Alpha-Rep4, from Methanothrix, was the target of this nanobody design run, and the sequence used may be just one domain of the protein. The site lay mostly on helices, where nonpolar side chains sat among acidic and basic ones.

Target sequence: MLGSVQYAGGENEVDRIERVDNRNSEDITDINNSEKVHSLIQVLMGNDDGRTRADAAMSLGEIGDASAIEPLIKALNDKDDRVRVGAAVALGRICDAKTVNPLIEALNDSVSMVRQLAAFSLSRIGDPRAVNPLIEALDDE

Starting nanobody: QVQLQESGGGLVQAGGSLRLSCAVSGIDINNYDMYWYRQAPGKQRELVAIILREGPTFYADSAKGRFTISRDNTKNTVYLQMDNLKPEDTAVYYCNALRDGLHYWGQGTQVTVSS

Structure prediction before any mutation:
């Protein structure tokens, strides 16, 4: 009842991790970005539902820690398109050269939102490897 | 502290339009990526639209061409214009913001599209 925002769709593991990491929780003493990132990576790579894994991907991108790069690259091939969308956004926020080739492959995703976000993320990174793939993607879109 | 309040839902006939609003307090939406999700009865919540803090917008295939996400930073409000509505669009619609590794959700607004 005391919360500032009520979750009508229910709280998931990502909501719990993010809420508990904040402030002065004694039960999660010494929480830092490294521990939060590790927990979110475990959710992303674990057996939670697609919404929860996608939320983890998006949160990891907002944090921007480089340790999430490889898990997020793997998430670009997730069976759940929500996870692939979250990964594409997240990798564009991190802006690392390692992500360019995986994002180029995502330009061919079956889901339009994944293709569009991959293209936007590649344009943000600005790596020359993406120039021709992006030109071809714009012609299709 | 951060609060999201959706409004603008209701009952509409197929082919009709609705404009959903999400009034936000506690953050400046200009600095955040903003999202619309929906959850139909018996289904998992799904992403419908994104507006990135830089301005670009993105849509799920089910919404592309019919829905438009936008924002008014002076009112700190995000909108979802929904045109050519179909019964399949019937759902509770939620707006969402991501800050400091935390997703903030509104309570949702019901959209019901009758055939």
């Amino acid at each position: 009842m005391l919360g500032s925002v009520q979750y009508a769709g229910g709280e998931n593991e990502v909501d719990r991790i993010e809420r508990v990491d904040n402030r002065n929780s004694e039960d999660i003493t010494d929480i830092n970005n490294s521990e939060k990132v590790h927990s979110l990576i475990q959710v992303l790579m674990g057996n939670d539902d697609g919404r929860t894994r996608a939320d983890a991907a998006m949160s990891l991108g907002e944090i921007g820690d480089a340790s999430a790069i490889e898990p997020l690259i793997k998430a670009l091939n997730d069976k759940d398109d929500r996870v692939r969308v979250g990964a594409a956004v997240a990798l564009g926020r991190i802006c690392d050269a390692k992500t360019v080739n995986p994002l180029i492959e995502a330009l061919n995703d079956s889901v339009s939102m994944v293709r569009q976000l991959a293209a936007f993320s590649l344009s943000r990174i600005g790596d020359p490897r993406a120039v021709n793939p992006l030109i071809e993607a714009l012609d299709d879109e | 502290q951060v609060q999201l309040q959706e409004s603008g839902g209701g009952l509409v006939q197929a082919g009709g339009s609705l404009r959903l609003s999400c009034a936000v307090s506690g953050i400046d939406i200009n600095n955040y990526d903003m999202y619309w999700y929906r959850q139909a009865p018996g289904k998992q919540r799904e992403l419908v639209a994104i507006i990135l803090r830089e301005g670009p917008t993105f849509y799920a295939d089910s919404a592309k061409g019919r829905f438009t996400i936008s924002r008014d930073n002076t009112k700190n409000t995000v909108y979802l214009q929904m045109d050519n509505l179909k019964p399949e669009d019937t759902a509770v619609y939620y707006c969402n913001a991501l800050r400091d590794g935390l997703h903030y959700w509104g309570q949702g607004t019901q959209v019901t599209v009758s055939s």

Residues are numbered sequentially along each chain, without an antibody numbering scheme. Every structure here was predicted, and every verdict on binding was computed from those structures, not measured. Each step made one or more swaps in the working design, the best nanobody so far, and was compared with it.

The first step, H103->K in CDR3, left predicted affinity about the same, so histidine stayed. It had rested against target E18, D55 and M58, with hydrogen bonds involving E18 and D55. Lysine traded these for salt bridges to target D15 and D55, but brought its positive charge near target R51. The gains and losses probably cancelled.

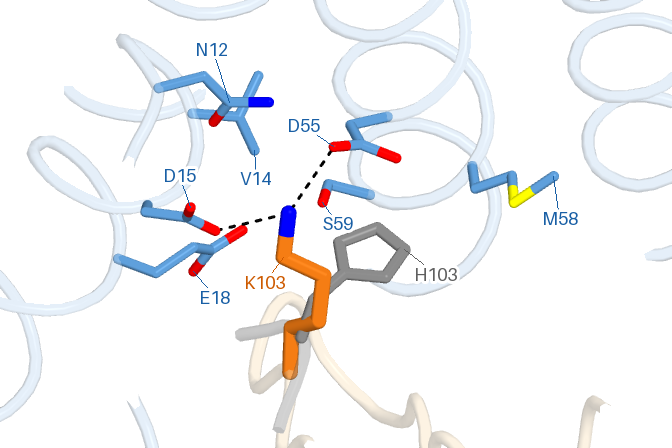
H103->K near target D15, E18, D55 and M58, with the old side chain gray, the new one orange and target residues blue, as in all close-ups. Only one of the repeated predictions is pictured each time, with dashes for its possible hydrogen bonds; some don't hold up in repeat predictions, and the text doesn't count them.

L98->Q, also in CDR3, was disfavored by the calculation. Leucine had lain across target M58, S59 and E62, whereas glutamine only grazed M58, and the binder's H103 lost its hydrogen bonds. A polar amide seemed a poor substitute for a branched hydrocarbon against methionine. Leucine was kept.

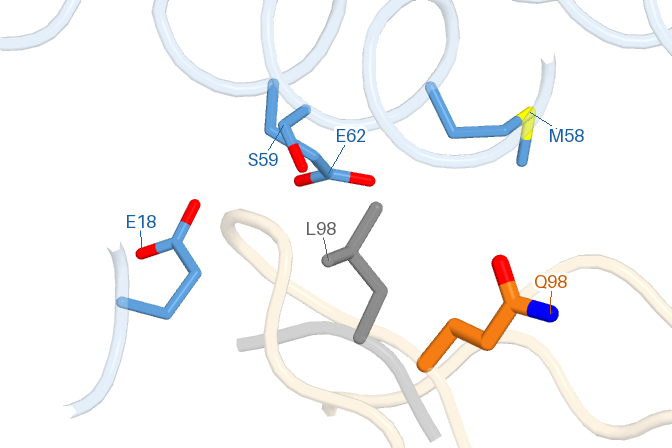
L98->Q beside target M58, S59 and E62.

E54->D + G101->R was predicted to destabilize the complex and was dropped. In CDR2, glutamate had formed salt bridges with target R93 and R124, but the shorter aspartate reached only R124. In CDR3, glycine had only skimmed the target, while arginine lay against target L40. The nanobody also shifted, and either swap could have been responsible.

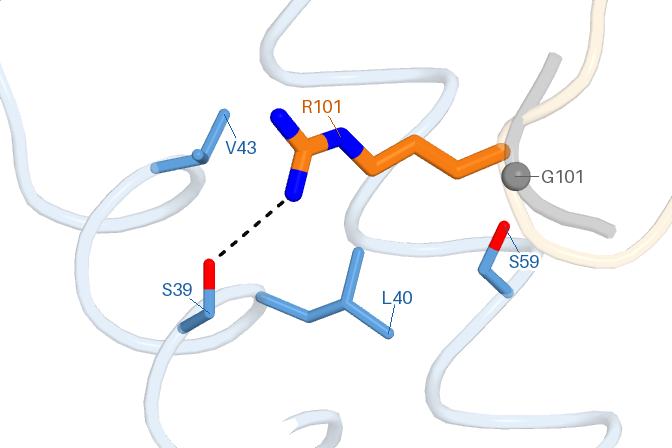
G101->R near target L40 and S59, with the old binder laid onto the new pose.

With I50->V + F58->W, predicted affinity fell sharply, and neither swap was kept. Both positions lay in CDR2, where I50 had touched target M113 and F58 had covered target M113, Q116, L117 and F120. The variant could not be placed reliably. Shrinking one side chain while enlarging the other may have spoiled a close fit.

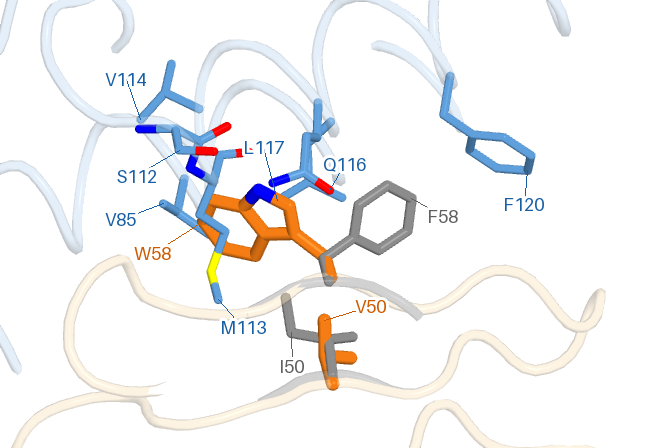
I50->V + F58->W near target M113, L117 and F120, with the variant laid onto the earlier pose.

D100->Y in CDR3 was predicted to be harmless but no help, so aspartate remained. A backbone hydrogen bond to target K36 disappeared, and the tyrosine merely brushed target E62. The large ring apparently found little to lie against.

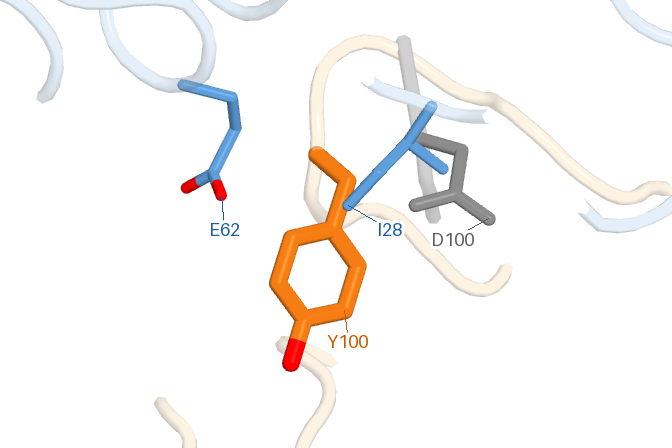
D100->Y near target I28 and E62.

The calculation strongly disfavored I50->F, and it was discarded. Isoleucine's contact with target M113 gave way to a glancing one with target M58. The nanobody moved, its Y35 left M58, and its framework Q44 lost a hydrogen bond to target R82. The ring was probably too bulky for this spot.

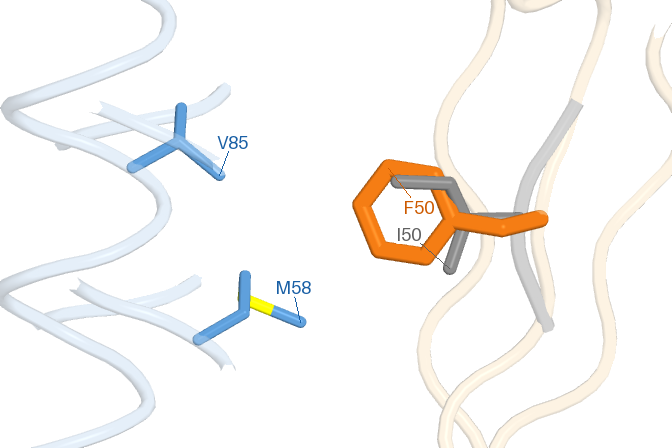
I50->F near target M58 and V85, with the old binder laid onto the new pose.

R53->E in CDR2 was predicted to be harmful. Arginine had formed a salt bridge with target E62 while lying against the like-charged target R93. Glutamate put a negative charge beside E62 and gained no bridge to R93. Attraction had likely turned to repulsion, and arginine stayed.

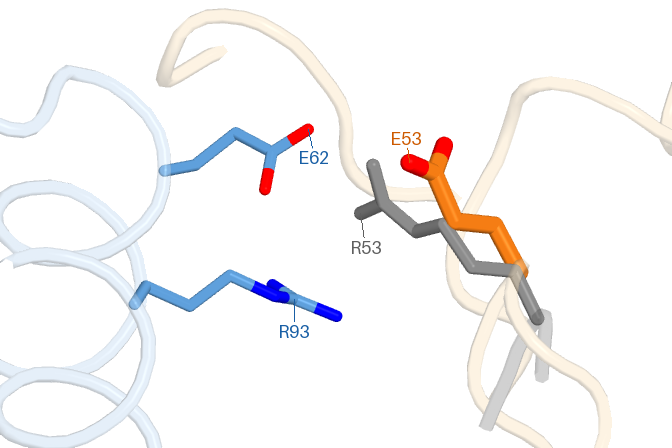
R53->E near target E62 and R93.

Predicted affinity rose with L102->V in CDR3, which joined the working design. Valine touched target E18 just as leucine had, but the binder's neighboring G101 gained a backbone hydrogen bond to target S59. Valine branches close to the backbone, and it may have helped by settling the loop.

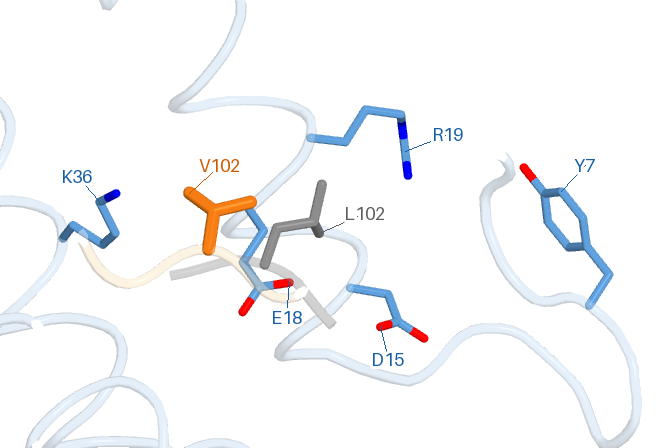
L102->V near target E18 and K36.

Y35->R in CDR1 was predicted to destabilize the complex, so tyrosine was retained. Its ring had rested on target M58, which arginine hardly reached, and the new hydrogen bond from the binder's G101 vanished. Aromatic rings pair well with methionine, and a flexible, charged chain probably could not offer the same surface.

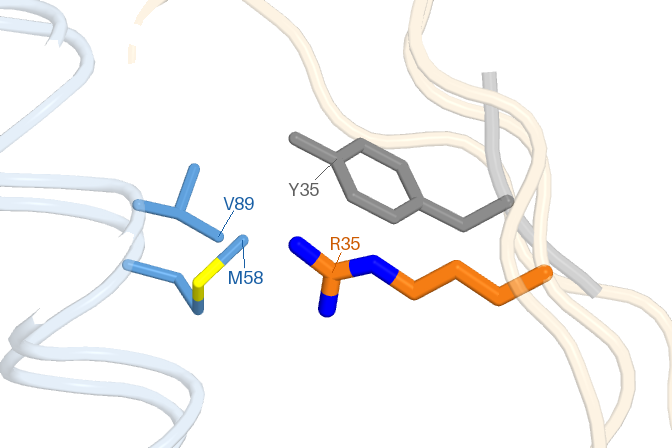
Y35->R near target M58 and V89.

F58->D + V102->H was predicted to be very harmful and was set aside. Phenylalanine had covered target Q116, L117 and F120, and valine had touched target E18. No dependable model of the new complex emerged. Placing a charge against a largely nonpolar patch was a plausible cause, although the histidine may have contributed.

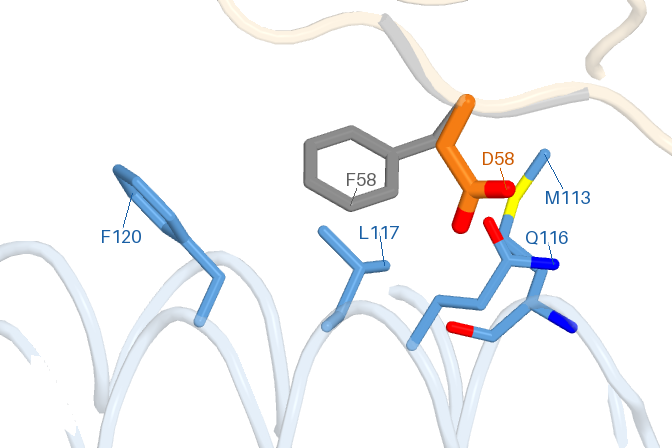
F58->D near target Q116, L117 and F120, with the variant laid onto the earlier pose.

The calculation favored P56->L in CDR2, and it was carried forward. Proline and leucine both lay against target F120, so the contact partner alone did not explain the gain. Leucine reaches farther and may have covered the aromatic ring more fully.

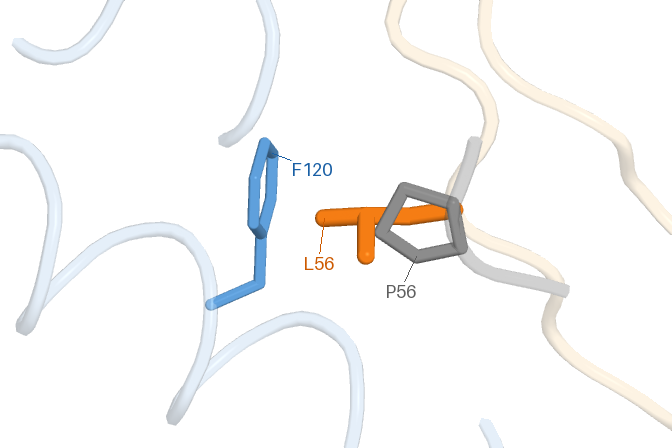
P56->L beside target F120.

For D33->I + R99->L, predicted affinity fell steeply, and the working design stood. Aspartate in CDR1 had formed a salt bridge with target R93, while arginine in CDR3 had scarcely met target E62. The variant's position was too uncertain to reveal new contacts. Losing the bridge without a suitable replacement may have hurt, but neither swap was tested alone.

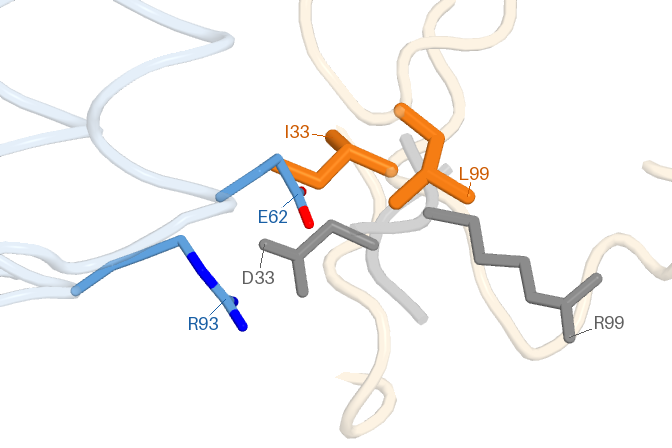
D33->I + R99->L near target E62 and R93.

V102->I made no real difference to predicted affinity, so valine stayed. Isoleucine kept the contact with target E18. Both residues branch next to the backbone, unlike the original leucine, which suggested that shape mattered more than size here.

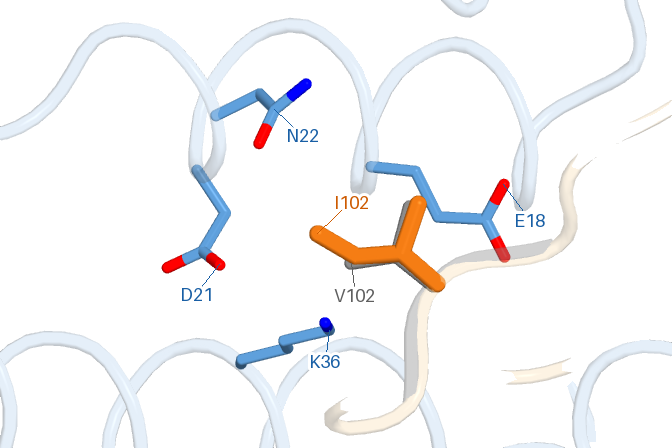
V102->I near target E18 and K36.

L98->K + V102->S was predicted to destabilize the complex severely and was not adopted. It removed the leucine lying on target M58, S59 and E62, along with the valine on target E18, and the nanobody had no trustworthy placement. The result agreed with the earlier cost of glutamine at binder position 98, though serine could have shared the blame.

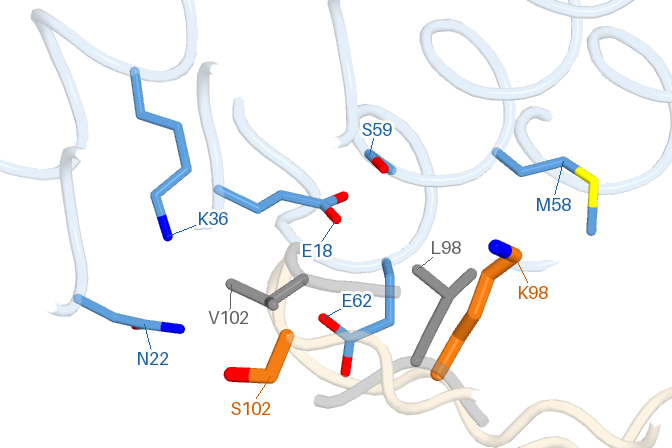
L98->K + V102->S near target E18, M58 and E62, with the variant laid onto the earlier pose.

D33->W + R99->Y was predicted to stabilize the complex, and both swaps entered the working design. Tryptophan gave up aspartate's salt bridge to target R93 but spread over target V89, R93 and F120. Tyrosine, like the arginine before it, only grazed target E62. Elsewhere in the binder, Y35 gained a hydrogen bond to R93 and D100 a salt bridge to target K36, while R53 stopped resting on R93 and E54 lost its bridge to it. A broad ring can cover both nonpolar groups and an arginine, making tryptophan the likelier contributor, but its effect was not isolated.

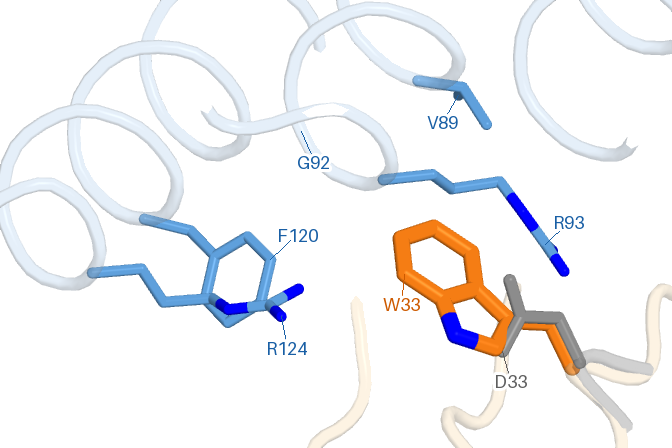
D33->W near target V89, R93 and F120.

G101->K was strongly disfavored by the calculation, so glycine was kept. By then its backbone formed hydrogen bonds with target S59 and E62, whereas the lysine variant had no credible bound arrangement. As with the earlier arginine, a long side chain may have crowded a loop that needed to approach closely.

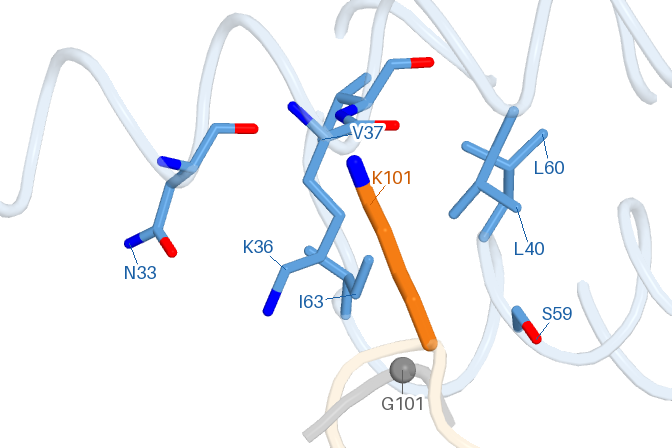
G101->K near target K36, L40 and S59, with the variant laid onto the earlier pose.

W33->F + R53->V was predicted to be very harmful, and both swaps were rejected. Phenylalanine held on to target R93 but missed target V89 and F120. Valine removed arginine's like-charge approach to R93, yet made no lasting contact of its own. The binder's Y35 also lost its hydrogen bond to R93, and its D100 lost the bridge to target K36. Reduced ring coverage may have mattered, but the two effects could not be separated.

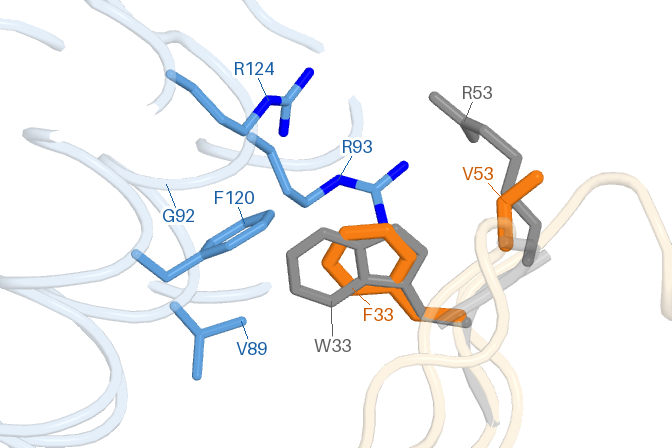
W33->F + R53->V near target V89, R93 and F120.

The best design overall carried D33->W + P56->L + R99->Y + L102->V. Its predicted affinity was far above that of the start, and its interface was modelled with confidence.

Final nanobody: QVQLQESGGGLVQAGGSLRLSCAVSGIDINNYWMYWYRQAPGKQRELVAIILREGLTFYADSAKGRFTISRDNTKNTVYLQMDNLKPEDTAVYYCNALYDGVHYWGQGTQVTVSS

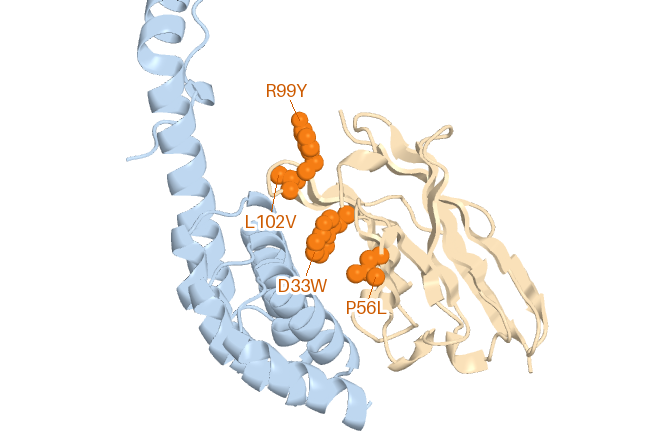
The final complex, with the target pale blue, the binder pale orange and the side chains that differ from the start as orange spheres.

Against this target, the predictions favored well-fitted nonpolar coverage. Binder L47 and I50 met target M113, while binder L52, L56 and F58 gathered around target F120. Tryptophan at binder position 33, introduced together with Y99, extended that coverage over target V89 and R93. Target M58 was best served by the binder's aromatic Y35 and aliphatic L98. In CDR3, the predictions favored glycine at 101, with its backbone bonded to target S59 and E62, and valine or isoleucine at 102. Polar contacts completed the modelled interface, including binder D100 with target K36, and framework Q44 and R45 with target R82 and D55, respectively.

The calculation disfavored a bulky ring at binder position 50, arginine at 35, glutamine at 98, lysine at 101 and glutamate at 53, near target E62. Replacing F58 or shrinking W33 also fared badly, though only in paired swaps. New salt bridges alone did not ensure a predicted gain, and all the retained swaps introduced nonpolar or aromatic side chains.